# Substitutions in a minibinder designed against an Aurantimonas DUF2019 protein

The target is a DUF2019 domain-containing protein from Aurantimonas.

Target sequence: MTKKDYRSCSVGQLIQAFLDVSLSQSHAVDEDDHGRYNRLVDDYLALVDELRLRKGDQRRVLRTLFDHIKPQVRLNAAIATLAVLPDEARETLRLIHARREYPQAADAIGLLNALERGTYIPE

Starting binder sequence: SKMIEELKKELDKQAEKIEEAIKKSKDKKLVERYKKLKGIDPKTLEEVEKVAELIYDIYKEALGQLVIPLGFSPLSKLLKLIKKYRKIGN

A model of the two together, with the target as the first chain:
Amino acid sequence: MTKKDYRSCSVGQLIQAFLDVSLSQSHAVDEDDHGRYNRLVDDYLALVDELRLRKGDQRRVLRTLFDHIKPQVRLNAAIATLAVLPDEARETLRLIHARREYPQAADAIGLLNALERGTYIPE
Amino acid sequence: SKMIEELKKELDKQAEKIEEAIKKSKDKKLVERYKKLKGIDPKTLEEVEKVAELIYDIYKEALGQLVIPLGFSPLSKLLKLIKKYRKIGN
């Protein structure tokens, strides 16, 4: 998927693109390709924003990814859903850390700590 | 053990990359927290993991990006080495 306009995509197409971005980030982590990982963040944010703007806030559909085999996919889905599915997203983050799925586990526990401290307020 | 010594060496190497950011913050509390963590001599994989996680939190706080784990971690090599030494799947 490109960084282009997602407004014409169906919700199903948005979910597939979200998955593709997340899998690409997982691969970038394996290759220590920080540039590719960071460029994919733009696509991630655009996809999440488009889902948020759809009727009924379609970010909640990303819960279908909470049991994906790749921790990067689960991490991305959990971050994207904290505002709409706070209990499920927090549990997903907790499990990534509890299973010691590094490097993503460090991101997961850091976010959980920020949520507990109130230094991060999901929107 | 040889595993722990390798992890400590990588921890020190990766932490040096972020020390500049912590010092530039001019936040005395962050600098002191970082110094305390540098003084820890971890003896187990779990202790290395914990030190790494705490240093990462200080780094994000120093950058003013306390919360959002969207960018690539500067400790990625250490964290991947930890993963290598664990049997927990991905």

All structures and binding effects described here are computed predictions, not measurements.

## Arginine in place of Lys77, lysine in place of Leu79

In helix 4 of the starting binder, the first parent, Lys77 rests against target Asp32, and Leu79 against target Tyr102, Pro103 and Ala106. With both substitutions, the binder is expected to bind far less tightly. No reliable complex emerges. Burying a charge at position 79 may be responsible, although neither change is isolated.

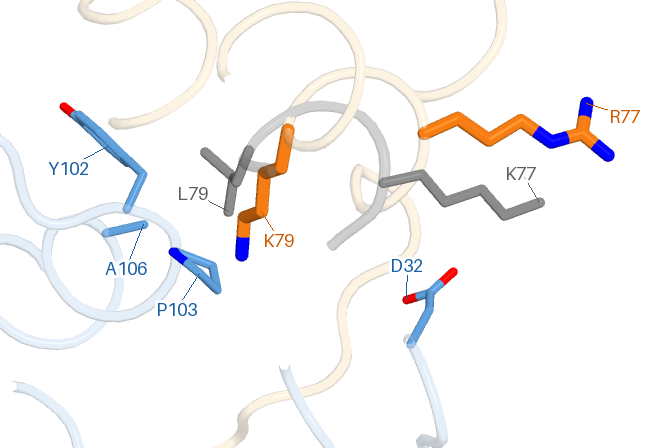
Lysine in place of Leu79 and arginine in place of Lys77 (old side chains gray, new orange), with target Asp32, Tyr102, Pro103 and Ala106 (blue). These views use one predicted model apiece and draw its polar contacts as dashes; the text counts only contacts that most of the models share.

## Glycine in place of Val67

Binder loop residue Val67 contacts target Ala114 and Tyr120. If the binder takes on glycine here, its predicted engagement is severely impaired, so the parent stays. The variant cannot be placed with confidence. Losing the side chain may matter in this particular parent, but the cause is unresolved.

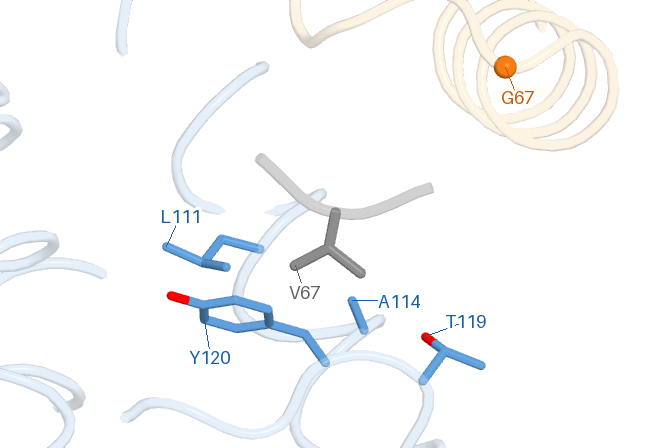
Glycine in place of Val67, overlaid on the parent's pose, with target Ala114 and Tyr120.

## Leucine in place of Arg86

Arg86, in binder helix 4, lies against target Arg100, bringing two positive charges together. Leucine pushes predicted binding sharply upward, and this variant becomes the parent. Leu86 contacts target Arg100 and Tyr102, while binder Glu49 gains a hydrogen bond to that tyrosine. The benefit probably comes from exchanging repulsion for nonpolar contact.

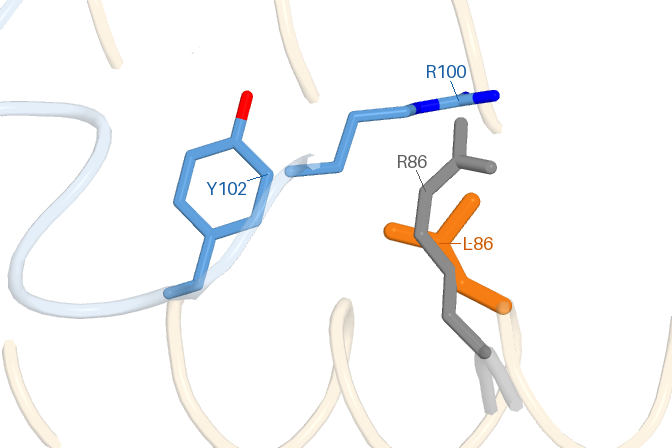
Leucine in place of Arg86, with target Arg100 and Tyr102.

## Arginine in place of Glu53, methionine in place of Val67

Glu53, in binder helix 3, hydrogen-bonds to target His97 and Tyr102 and touches Ile109; binder Val67 meets target Tyr120. With these substitutions, the modelled binder appears to bind far less tightly, and the parent is retained. No dependable pose results. Arginine plausibly cannot accept the hydrogen bonds that glutamate can, though methionine may also contribute.

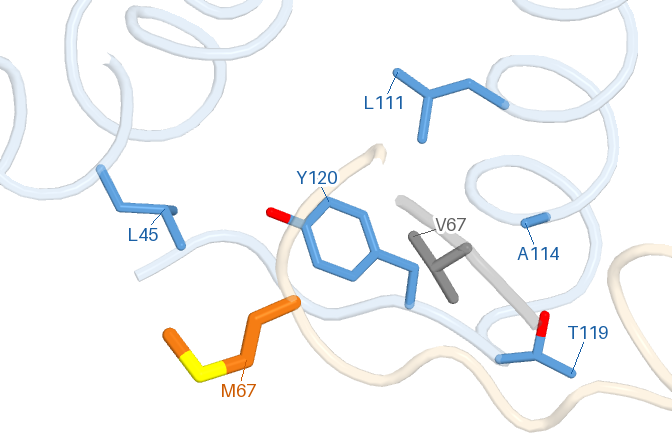
Methionine in place of Val67, overlaid on the parent's pose, with target Leu111, Ala114 and Tyr120.

## Leucine in place of Gly71

Gly71, in the binder loop, only grazes target Tyr37 and Asn38. Leucine leaves the design a roughly equal binder in the prediction and is not carried forward. It settles against target Asn38, suggesting room for a side chain but little reward for one.

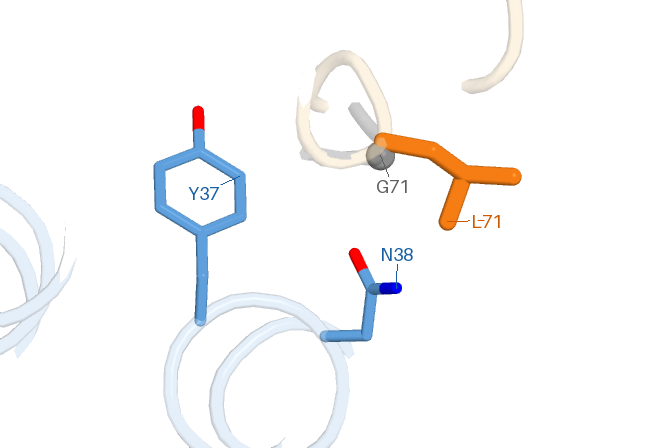
Leucine in place of Gly71, with target Tyr37 and Asn38.

## Serine in place of Phe72, phenylalanine in place of Lys80

The binder loop's Phe72 contacts target Val29, Asp32 and His34 and makes a backbone hydrogen bond to Asn38. Binder Lys80, in helix 4, bonds to the backbone of target Val29 and forms a salt bridge with Asp32. With both replaced, the binder is expected to bind far less tightly, so the parent stands.

Ser72 keeps only target His34, and Phe80 merely rests on target Val29. The loss of lysine's polar bonds is a likely cause, but cannot be separated from the serine's effect.

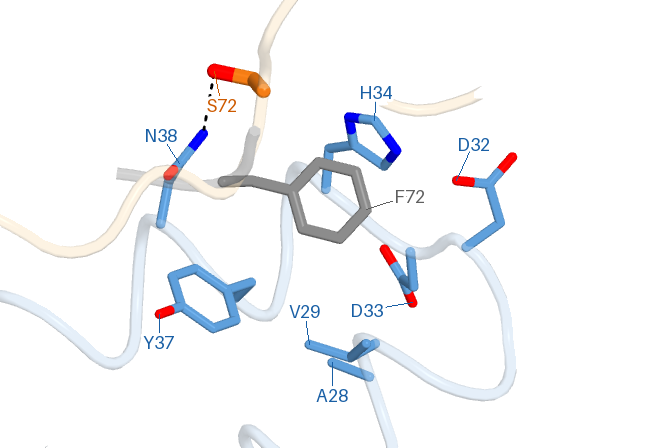
Serine in place of Phe72, with target Val29, Asp32, His34 and Asn38.

## Tryptophan in place of Glu49, valine in place of Leu79

Glu49, in binder helix 3, forms a salt bridge with target Arg100 and a hydrogen bond with Tyr102; binder Leu79 covers target Tyr102, Pro103 and Ala106. If the binder takes on both substitutions, its engagement is predicted to be greatly impaired. Neither is kept.

Each new residue touches only target Tyr102, and binder Leu86 loses its contacts. Although binder Glu46 now pairs with target Arg100, the fit around this patch seems to loosen.

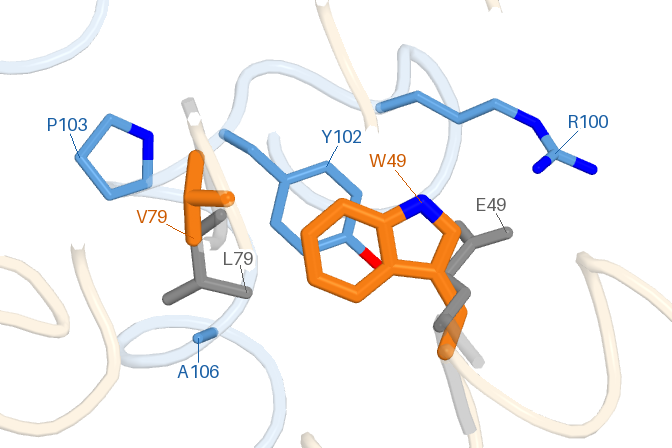
Valine in place of Leu79 and tryptophan in place of Glu49, with target Arg100, Tyr102, Pro103 and Ala106.

## Aspartate in place of Glu49, isoleucine in place of Gly71

Binder Glu49 links target Arg100 and Tyr102, while binder Gly71 brushes target Tyr37 and Asn38. Together, the substitutions push computed binding steeply downward and are dropped. The bound arrangement is uncertain. Aspartate may be too short to reach its partners, or branched isoleucine may strain the loop.

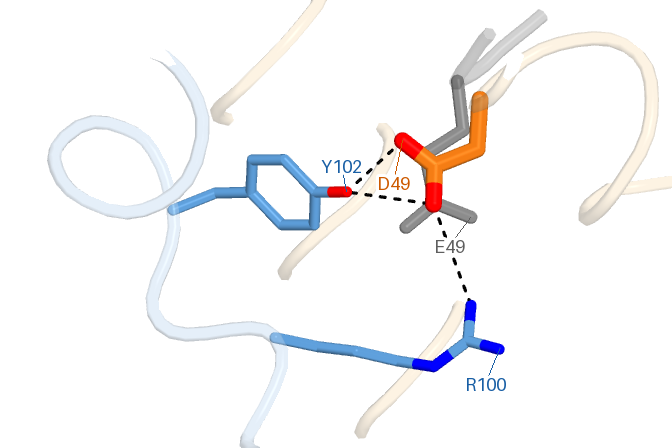
Aspartate in place of Glu49, with target Arg100 and Tyr102.

## Lysine in place of Phe72

Binder Phe72 lies against target Val29, Asp32 and His34. With lysine here, the modelled binder appears to bind about as tightly, and the parent is unchanged. Lys72 touches only target His34, to which binder Gly71 gains a backbone hydrogen bond. That bond may offset the lost aromatic packing.

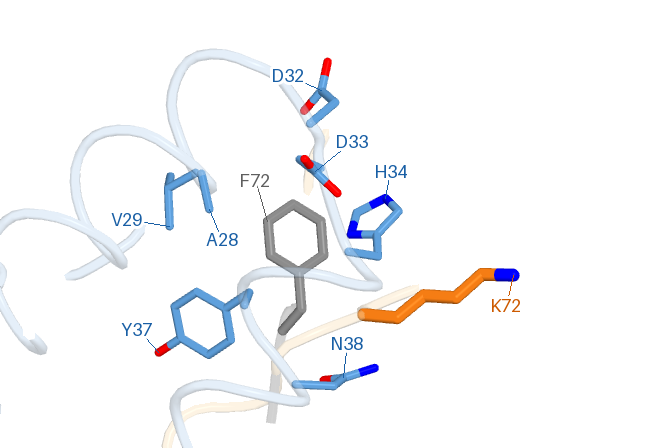
Lysine in place of Phe72, with target Val29, Asp32 and His34.

## Glutamate in place of Asp57

Asp57, in binder helix 3, scarcely reaches target Gly110 and Asn113. Glutamate leaves the design a stronger predicted binder, and it becomes the parent. Glu57 contacts both residues, hydrogen-bonds to Asn113 and forms a salt bridge with target Arg117. The extra methylene probably carries the same charge within better reach of this target helix.

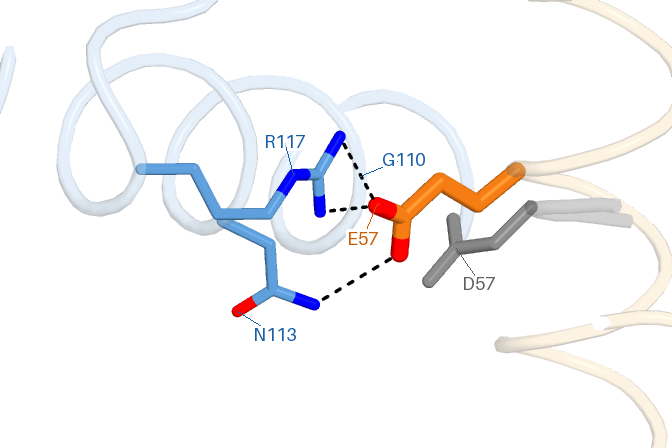
Glutamate in place of Asp57, with target Gly110, Asn113 and Arg117.

## Aspartate in place of Glu57, threonine in place of Ser73

Binder Glu57 engages target Gly110, Asn113 and Arg117, whereas Ser73, in the binder loop, has no consistent partner. With these substitutions, the binder is expected to bind less tightly, so the parent remains.

Asp57 makes the salt bridge but loses target Asn113, and Thr73 just skims target His34. This suggests that charge alone is insufficient at position 57, although threonine could share in the loss.

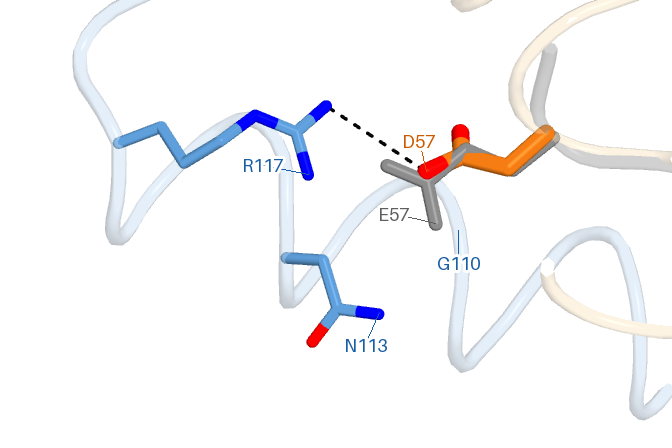
Aspartate in place of Glu57, with target Gly110, Asn113 and Arg117.

## Tyrosine in place of Glu57, methionine in place of Leu66

Binder Glu57 bonds to target Asn113 and Arg117; Leu66, further along binder helix 3, lightly touches target Gly110 and Ala114. If the binder takes on this pair, its predicted engagement is impaired, and the parent is kept. Tyr57 lies on target Gly110 and Asn113, and Met66 on Gly110. This packing apparently cannot replace glutamate's hydrogen bond and salt bridge.

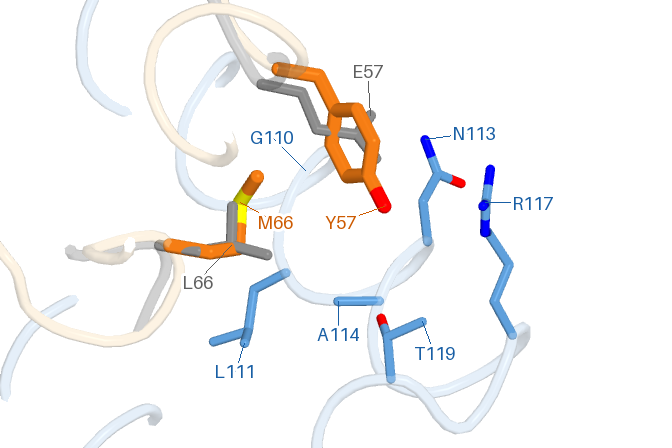
Tyrosine in place of Glu57 and methionine in place of Leu66, with target Gly110, Asn113, Ala114 and Arg117.

## Isoleucine in place of Leu79

Binder Leu79 sits on target Tyr102, Pro103 and Ala106. Isoleucine pushes predicted binding far downward and is discarded. It misses target Ala106, and neighbouring binder Lys80 loses its hold on target Val29. Since the two side chains are isomers, shape is the likely issue: branching next to the backbone may seat helix 4 poorly.

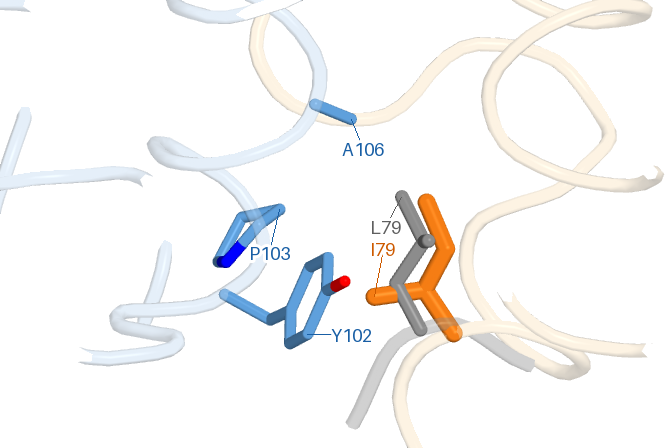
Isoleucine in place of Leu79, with target Tyr102, Pro103 and Ala106.

## Tryptophan in place of Glu49

Binder Glu49 pairs with target Arg100 and hydrogen-bonds to Tyr102. With tryptophan as the sole substitution, the modelled binder appears to bind less tightly, so glutamate stays. Trp49 touches both residues and still bonds to the tyrosine, but the salt bridge disappears, as does the contact between binder Leu79 and target Tyr102. Charge pairing probably matters more here than bulk.

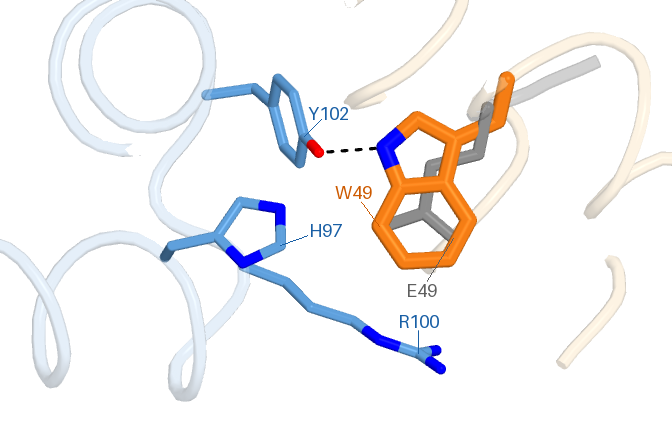
Tryptophan in place of Glu49, with target His97, Arg100 and Tyr102.

## Asparagine in place of Tyr56, glycine in place of Val67

Tyr56, in binder helix 3, contacts target Ala106 and hydrogen-bonds to Asp107; binder Val67 touches target Tyr120. The pair leaves the design a stronger binder in the prediction, and both substitutions enter the parent.

Asn56 preserves the Ala106 contact and the hydrogen bond, while Gly67 has no lasting target contact. Binder Ile68 and Pro69 lose contacts, but binder Leu70 gains target Val41, Tyr44 and Leu45. A smaller residue at 56 and a more flexible loop may together let Leu70 settle into this hydrophobic patch. Glycine alone fares very poorly in the starting binder, so its effect seems to depend on the surrounding sequence, and neither substitution can be credited separately.

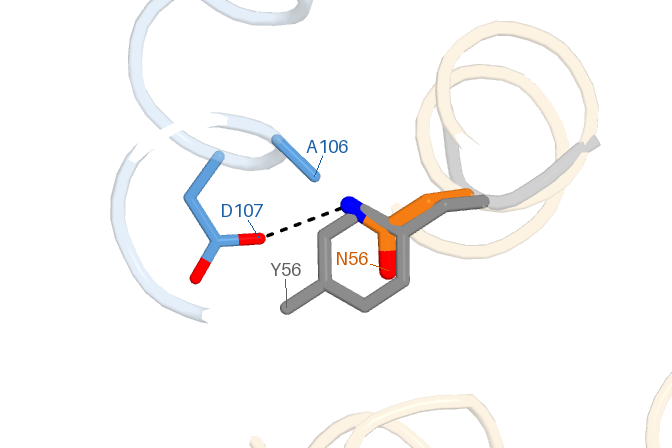
Asparagine in place of Tyr56, with target Ala106 and Asp107.

## Tryptophan in place of Lys77

Binder Lys77 makes only glancing contact with target Asp32. With tryptophan here, the binder is expected to bind far less tightly, and lysine is retained. No trustworthy pose is obtained, and so slight a contact does not explain so large a loss. Added bulk may be poorly tolerated.

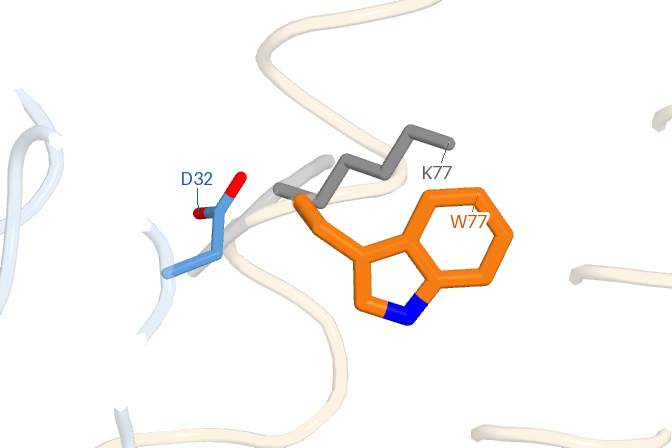
Tryptophan in place of Lys77, with target Asp32.

## Arginine in place of Phe72

Binder Phe72 now contacts target Val29, Asp32, His34 and Tyr37, with a backbone hydrogen bond to Asn38. If the binder takes on arginine, its engagement is predicted to be roughly preserved; the parent stays.

Arg72 hydrogen-bonds to target His34 and the binder repositions. Its Leu70 leaves target Val41, Tyr44 and Leu45, while its Leu66 picks up target Ala114 and Tyr120. The gains and losses plausibly cancel.

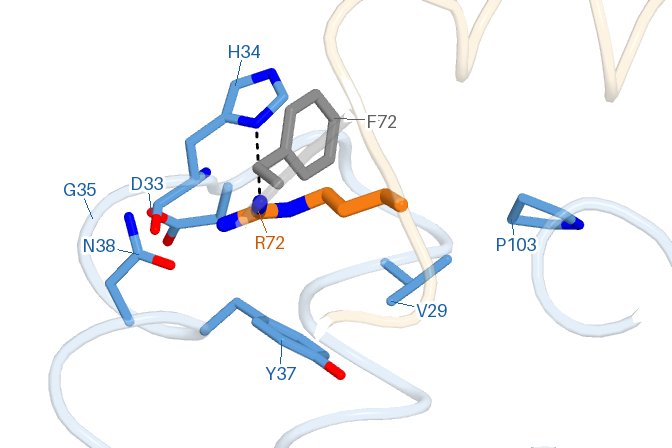
Arginine in place of Phe72, with the parent overlaid on the variant's pose, near target Val29, His34, Tyr37 and Asn38.

## The best design and what the target favors

The best design carries asparagine in place of Tyr56, glutamate in place of Asp57, glycine in place of Val67 and leucine in place of Arg86. It is predicted to bind far more tightly than the starting binder, with a confidently modelled interface.

Final binder sequence: SKMIEELKKELDKQAEKIEEAIKKSKDKKLVERYKKLKGIDPKTLEEVEKVAELINEIYKEALGQLGIPLGFSPLSKLLKLIKKYLKIGN

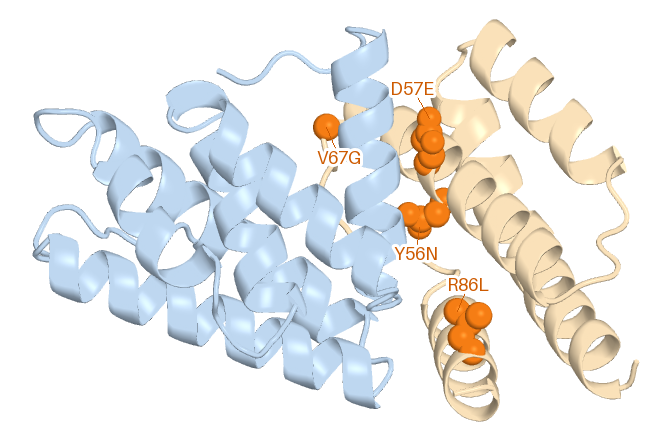
The final complex, with the target pale blue, the binder pale orange and side chains that differ from the start as orange spheres.

The predictions favor a binder that surrounds target Tyr102 with polar groups from helix 3 and nonpolar ones from helix 4. On helix 3, this means glutamate at 49 for target Arg100, at 53 for His97 and Tyr102, and at 57 for Asn113 and Arg117. On helix 4, it means leucine at 79 and 86, with lysine retained at 77 and 80 near target Asp32. The evidence for positions 53 and 80 comes only from paired substitutions.

In the binder loop, the models favor Leu70 against target Val41, Tyr44, Leu45 and Ile79, as seen when Asn56 and Gly67 are introduced together. Position 71 tolerates leucine, and position 72 lysine or arginine, without clear gain.

The predictions disfavor arginine at binder position 86 beside target Arg100, shortening or neutralizing the interface glutamates, and tryptophan at 77. At position 79, even the change from leucine to isoleucine carries a large predicted cost.